Side-chain swaps in a minibinder against a flavobacterial peroxiredoxin

The binder covered a surface of the thioredoxin-dependent peroxiredoxin from Flavobacteriia made up of a hydrophobic loop, a proline-containing stretch leading into a helix, and several nearby basic residues. The binder itself was a 68-residue minibinder with two helices joined by a loop. All structures and changes in binding described here were computed, not measured.

Target sequence: MKIGDICPEFEGINQFNQSIRSKELIRKKYLVIFFYPKDFTPGCTVEVCGFRDNYEQLKALNCEVIGISADSVSRHHSFSQKYNLNYHLLSDSKKEIRKMFKVPTHLFGIIPGRVTYVIDLEGKICGINNSLSDAHSHIKFAINSVKN

Starting binder sequence: SRVRRLQRRLRRLDEALRELRALYDIEARLARGMDEEPPGEENRYFADARRALRRLVRETRRALRRAQ

Predicted structure:
Amino acid sequence: MKIGDICPEFEGINQFNQSIRSKELIRKKYLVIFFYPKDFTPGCTVEVCGFRDNYEQLKALNCEVIGISADSVSRHHSFSQKYNLNYHLLSDSKKEIRKMFKVPTHLFGIIPGRVTYVIDLEGKICGINNSLSDAHSHIKFAINSVKN
Amino acid sequence: SRVRRLQRRLRRLDEALRELRALYDIEARLARGMDEEPPGEENRYFADARRALRRLVRETRRALRRAQ
């Protein structure tokens, strides 16, 4: 995926067994869609907590936040309860959403990529941050991309 | 050639093992900054990844020996 591409339409089940459909959000809100490797790892915990701490700021900018990993619905629920997460975590157990976004993998496909996409009010990708090792960078990037 | 392709794959696998170690070191540093011990599944996650890469190395070396 590259800047200017149309955001793929996707659907996923969140940590509360609710269906979240991007079609209902695209062109109505900015979207911050962040893909991360695995619930409960230190880097992913830093990332989800950073988005939690900044979620009210993003909401005030008319932005919705969606986190996506291959973890199960029940594991997302446990993760969200432990860290008091206030946005959707979608279970992509078959990696279909990752495939739609063409999210890169690392290490011969063994480690899923950590990539944040920002979708503007025209439904286009306006920001991409790809950093596996720097989990902190994704939050600042997302805020800056929505403001500009 | 098949030999050159397999040799290139081995170099990339060696790079991947170094990258996994660097990533693990970053994750360990983040864990020390948290008030909680990391979950046991986090340790298993990186161990499984290393095991998978090492298996690919062994398979590739076997294929290279057969191609030579």

In the first round, Glu41Asp was predicted to be neutral for binding. In the binder's second helix, the shorter acid kept the glutamate's salt bridge to target Arg75. The starting binder remained the best design so far.

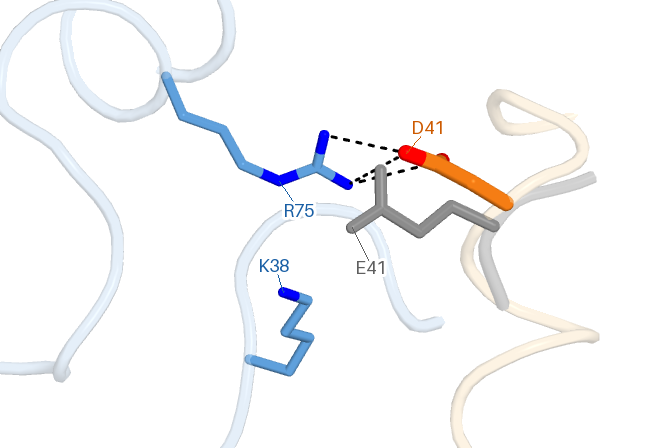
Glu41Asp near target Lys38 and Arg75, with the old side chain in gray, the new one in orange and target residues in blue. In every panel, a dashed line is a polar contact in that particular model; the description keeps to bonds found in a majority of the models.

With Leu56Met, the binder was expected to bind about as tightly. Methionine, also hydrophobic, took over the second helix's contact with target Phe108, although binder Arg9 lost touch with that ring. The swap was not kept.

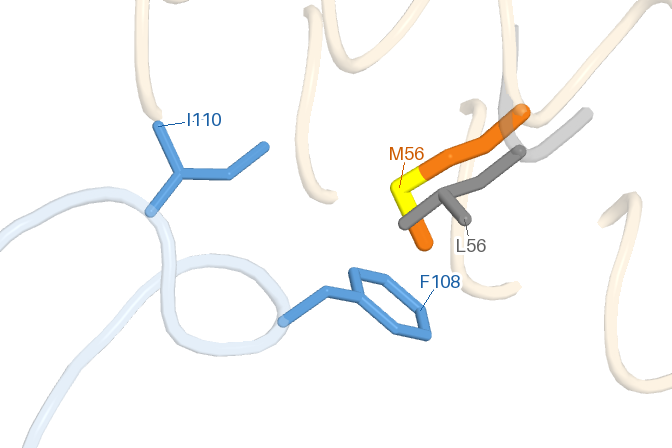
Leu56Met beside target Phe108 and Ile110.

When Leu13Asn/Glu42Gln was applied, predicted binding weakened greatly, and the binder could not be placed reliably. Leu13, in the first helix, had rested against target Phe108, and Glu42, in the second, against target Thr41 and Pro42. A polar amide may have suited Phe108 poorly, but neither swap was tested alone.

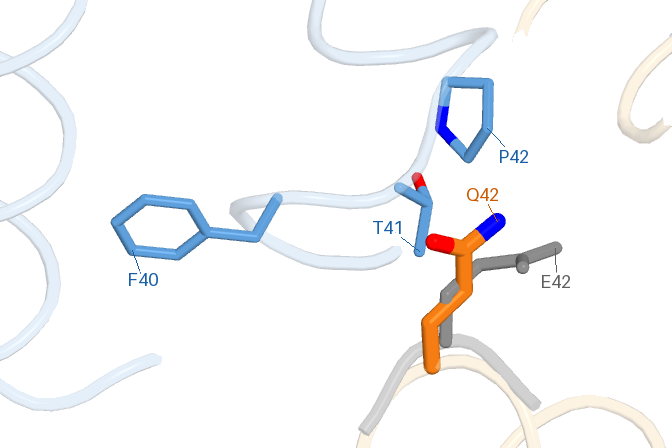
Glu42Gln with target Phe40, Thr41 and Pro42.

For the Glu42Met variant, the modelled interface bound better. Methionine gave up the contact with target Thr41 but stayed against target Pro42, whose nonpolar ring probably suited a flexible hydrophobic chain better than a charged one. This became the best design so far.

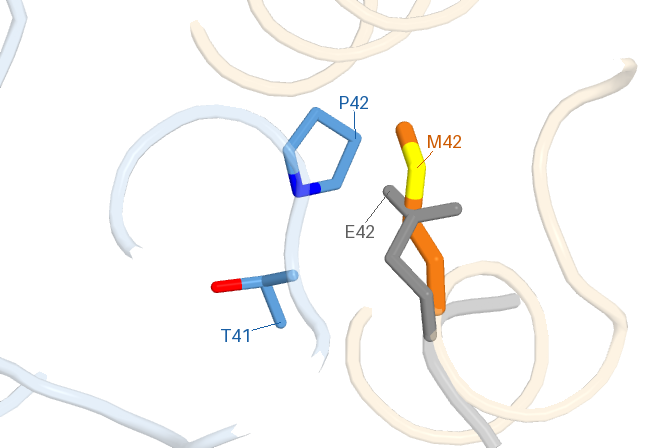
Glu42Met beside target Thr41 and Pro42.

Predicted binding deteriorated after Met42Ile/Ala49Tyr. Isoleucine still met target Pro42, and the tyrosine in the second helix lay against target Ile110 and Ile111, which alanine had only grazed. Binder Tyr45 exchanged its contact with Ile111 for one with target Thr41. The new ring may have crowded it, though the branched isoleucine could also have been responsible.

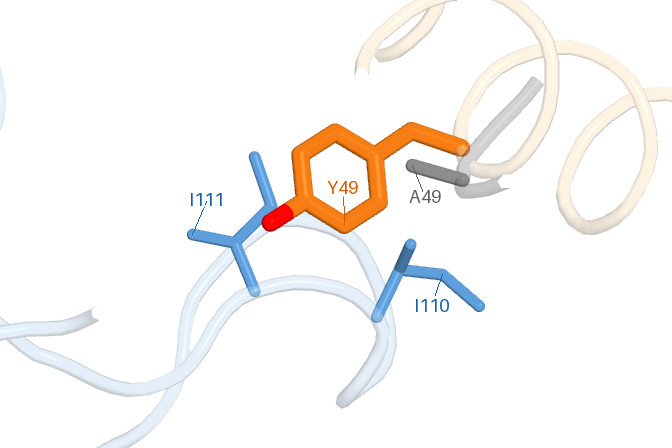
Ala49Tyr beside target Ile110 and Ile111.

Glu27Gln/Ala31Met, both in the first helix, was predicted to be detrimental. Both positions still touched target Pro42, and glutamine preserved the hydrogen bond to the backbone of target Gly43, but the salt bridge to target Arg114 disappeared. This round could not separate the lost charge from the added bulk.

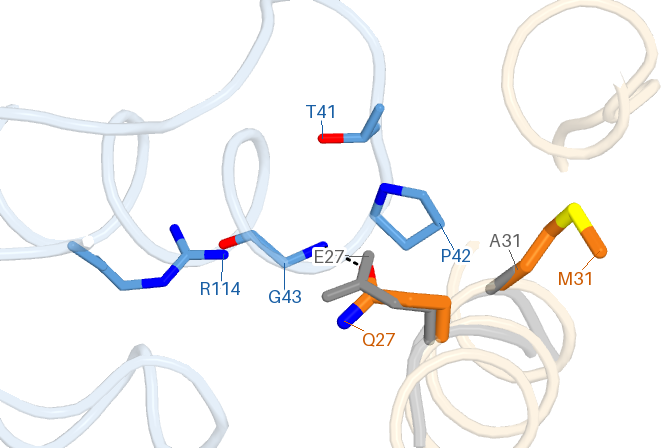
Glu27Gln and Ala31Met with target Thr41, Pro42, Gly43 and Arg114.

With Leu30Phe/Tyr45Glu, the binder was expected to bind far less tightly. In the first helix, phenylalanine added target Gly43 and His136 to leucine's contacts with Pro42 and Val46. Glu45 formed a salt bridge to target Lys38, as did binder Glu41, but lost the tyrosine's contact with target Ile111, and binder Leu56 left target Phe108. The new charge pairs apparently could not offset the disturbed hydrophobic packing.

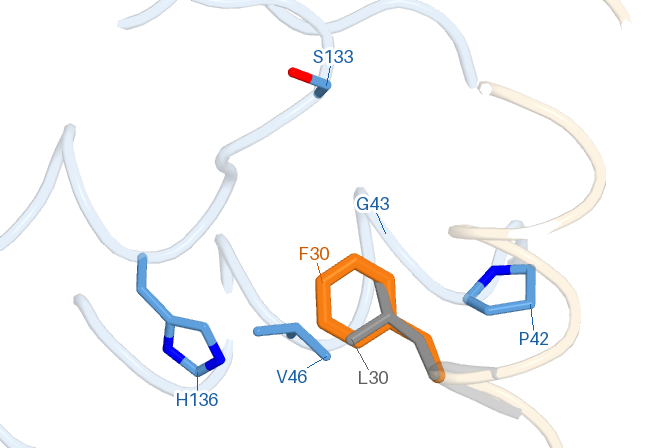
Leu30Phe with target Pro42, Gly43, Val46, Ser133 and His136.

When Tyr45Phe was applied, predicted binding persisted largely unchanged. The ring still lay against target Lys38 and Ile111, suggesting that the hydroxyl added little in this design. The Glu42Met variant remained the best design so far.

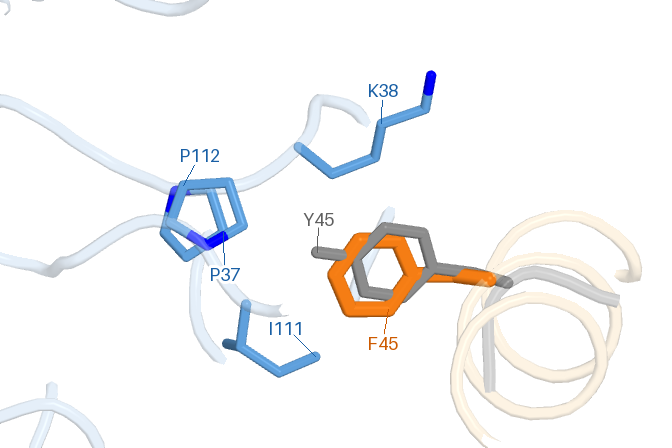
Tyr45Phe with target Pro37, Lys38, Ile111 and Pro112.

For the Glu19Arg/Pro38Val variant, the modelled interface bound better. Arginine kept the first helix's contact with target Leu107. In the second helix, where proline had made no lasting contact, valine nestled against target Phe40, Thr41 and Pro42. Binder Asp35 also gained a salt bridge to target Lys82, and binder Glu37 reached Phe40. The new contacts clustered around the valine, suggesting a local repacking, although neither swap was isolated. Both were carried forward in the new best design so far.

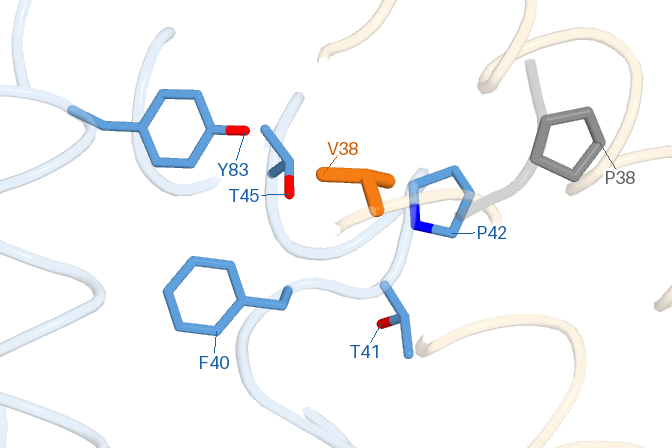
Pro38Val with target Phe40, Thr41, Pro42, Thr45 and Tyr83, the old binder laid onto the new pose.

Predicted binding deteriorated sharply after Arg12Val/Ala16Trp in the first helix. Valine lost arginine's contact with target Phe108, while tryptophan met Leu107 and Phe108 as alanine had. Binder Arg9 and Leu13 also left Phe108, and binder Leu20 left target Ile111. The large indole may have wedged this helix away from the loop, outweighing gains elsewhere such as a hydrogen bond from binder Tyr45 to the backbone of target Ile110.

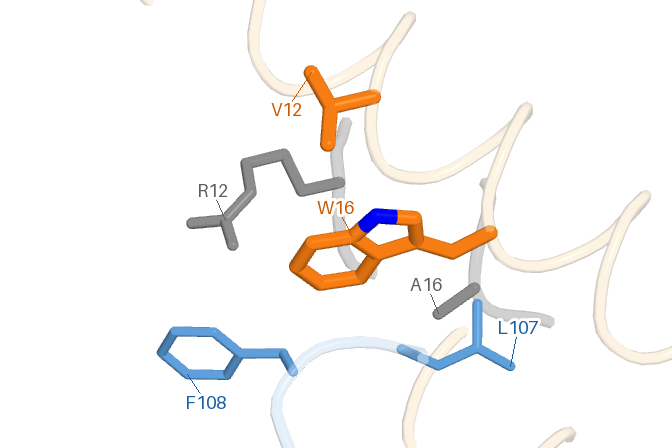
Ala16Trp and Arg12Val beside target Leu107 and Phe108.

Arg19Ser/Asp35Asn was predicted to be strongly detrimental. The short serine scarcely reached target Leu107, and the neutral asparagine in the binder's loop lost aspartate's packing and salt bridge with target Lys82. Binder Glu37 also let go of target Phe40 and Arg75, and binder Leu23 of target Ser133. Either swap could have loosened the interface.

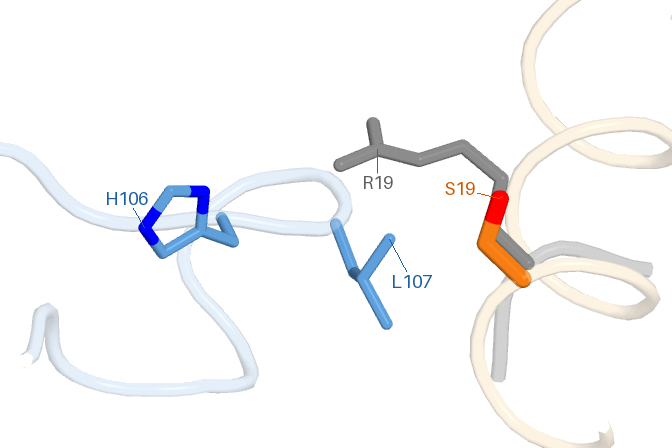
Arg19Ser near target His106 and Leu107.

With Tyr45Phe, now in the design carrying Arg19 and Val38, the binder was expected to bind less tightly. Here tyrosine had touched target Thr41 as well as Lys38 and Ile111. Phenylalanine missed Thr41, and the links from binder Asp35 to target Lys82 and from binder Glu37 to target Phe40 vanished. The hydroxyl, dispensable earlier, seemed to support the newer contacts.

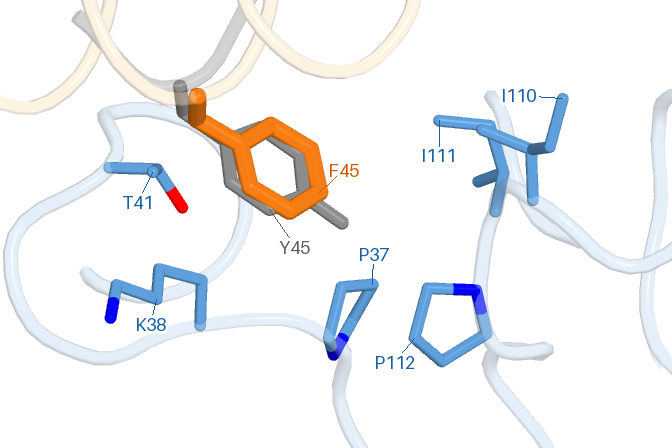
Tyr45Phe with target Pro37, Lys38, Thr41, Ile110, Ile111 and Pro112.

When Glu41Ala was applied, predicted binding stayed about the same. Alanine still touched target Phe40, but target Arg75 lost its salt bridges to both this position and binder Glu37. These pairs apparently contributed little, perhaps because water competed for the charges. The swap was not kept.

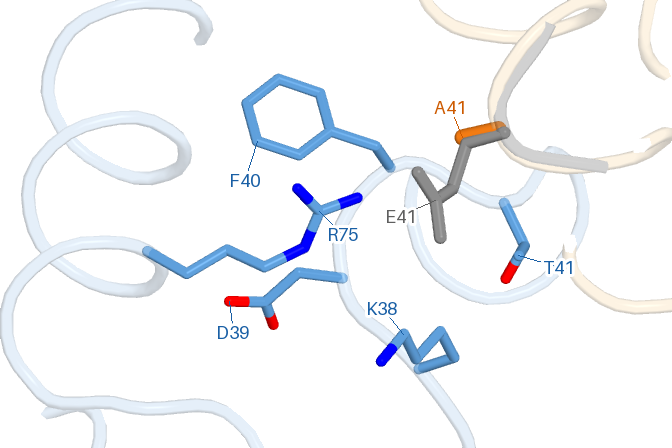
Glu41Ala with target Lys38, Asp39, Phe40, Thr41 and Arg75.

For the Glu27Asn variant, the modelled interface bound much as before, and the swap was not kept. Asparagine retained the contact with target Pro42 and the hydrogen bond to the Gly43 backbone, while losing the salt bridge to Arg114. That bridge therefore looked dispensable, which cast suspicion on the methionine in the earlier Glu27Gln/Ala31Met variant without proving it responsible.

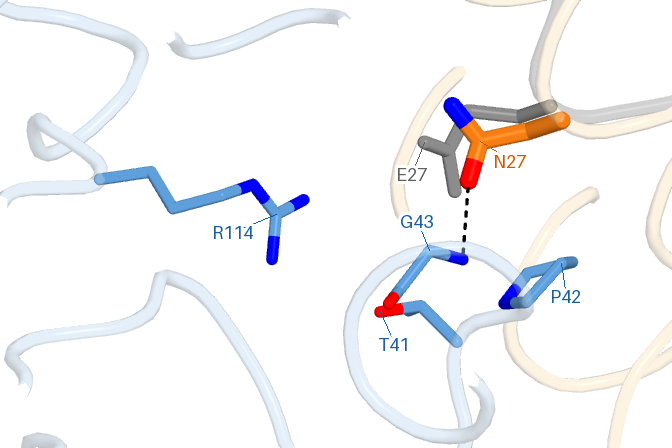
Glu27Asn with target Thr41, Pro42, Gly43 and Arg114.

Predicted binding deteriorated greatly after Arg9Lys/Ala49Glu. In the first helix, lysine only brushed target Phe108, where arginine had made firm contact. Glutamate put a charge against target Ile110 and Ile111, plausibly a costly place to shed water. Binder Glu27 also lost target Pro42 and Arg114, and binder Met34 lost target Thr45. Both larger residues tried at position 49 had accompanied predicted losses, but always alongside another swap.

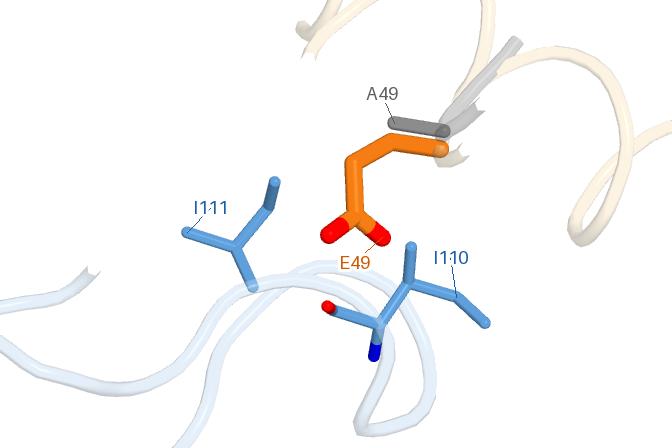
Ala49Glu beside target Ile110 and Ile111.

Glu37Lys was predicted to be detrimental. In the second helix, glutamate had lain against target Phe40 and paired with target Arg75, whereas lysine held no lasting contact. Binder Arg44 no longer sat near the like-charged Arg75, but this did not compensate. Since the salt bridge had been lost harmlessly with Glu41Ala, the missing Phe40 contact or the added positive charge was the likelier cause.

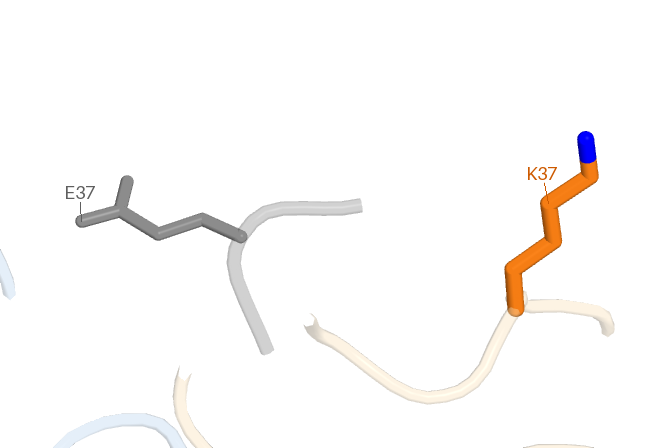
Glu37Lys, with the old binder laid onto the new pose and no target residue close enough to be drawn.

With Leu23Asp/Leu53Val, the binder was expected to bind far less tightly, and no dependable model of the complex emerged. Leu23, in the first helix, had contacted target Leu132 and Ser133, and Leu53, in the second, target Phe108 and Ile110. Adding a charge at one site and shortening the other probably undermined hydrophobic packing, in unknown proportions.

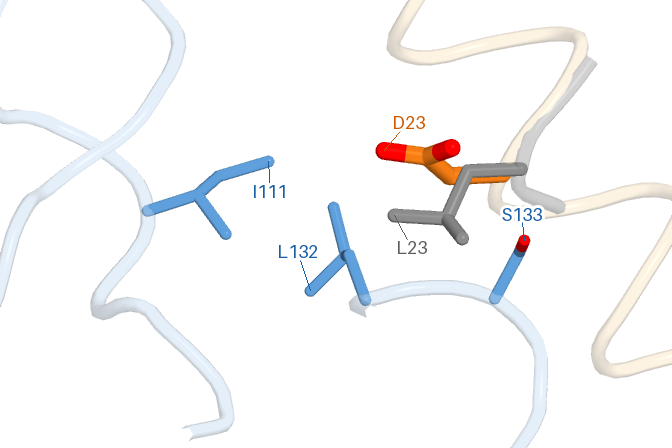
Leu23Asp with target Ile111, Leu132 and Ser133.

When Tyr45Arg was applied, predicted binding weakened greatly. Arginine lost the ring's contacts with target Thr41 and Ile111 and placed a positive charge beside target Lys38. Binder Leu20 left Ile111 and binder Asp35 left target Lys82, while gains including a salt bridge from binder Glu41 to Lys38 did not make up the difference. Taken with the glutamate and phenylalanine variants, this suggested that the site preferred an uncharged aromatic ring.

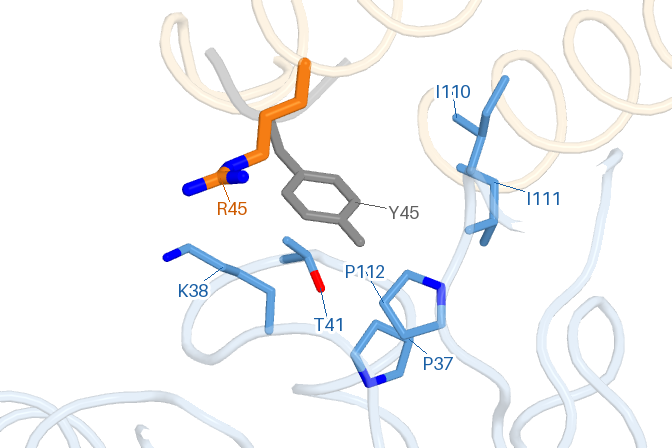
Tyr45Arg with target Pro37, Lys38, Thr41, Ile110, Ile111 and Pro112.

The best design overall carried Glu19Arg/Pro38Val/Glu42Met. It was predicted to bind far better than the starting binder, and its interface was modelled with confidence.

Final binder sequence: SRVRRLQRRLRRLDEALRRLRALYDIEARLARGMDEEVPGEMNRYFADARRALRRLVRETRRALRRAQ

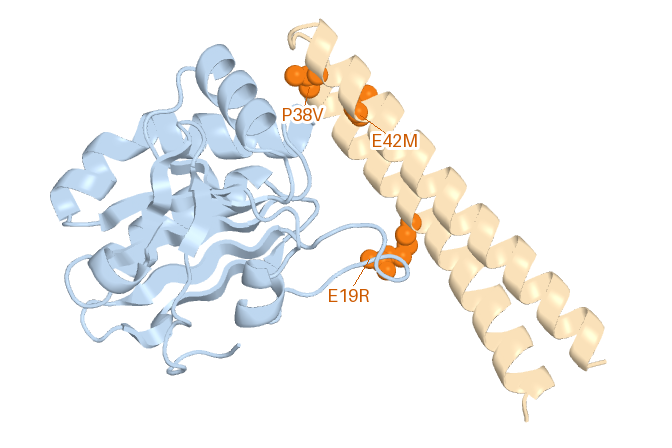
The whole final complex, with the target in pale blue, the binder in pale orange and the side chains that differ from the start as orange spheres.

The predictions favored nonpolar coverage of two target patches. Around target Phe40, Thr41 and Pro42, they favored methionine at binder position 42 and valine at 38, the latter tested only together with Arg19. The target loop from Leu107 to Ile111 was best served by leucines at 13, 20 and 53, long side chains at 9, 12 and 19, and small alanines at 16 and 49, with Leu23 covering target Leu132 nearby. These preferences came mostly from paired swaps or unchanged contacts and were less certain. Position 56 accepted leucine or methionine. Between the patches, position 45 needed an aromatic ring, preferably tyrosine.

Among polar contacts, the predictions favored keeping Glu37 beside target Phe40 and, more tentatively, Asp35 paired with target Lys82. Every residue tried at 27 hydrogen-bonded to the target's Gly43 backbone, while the salt bridges to target Arg114 and Arg75 appeared optional. The changes to avoid were a positive charge at 37 or 45 and, on the evidence of paired swaps, polar or acidic residues at 13, 23, 45 or 49 and extra bulk at 16, 30, 31 or 49.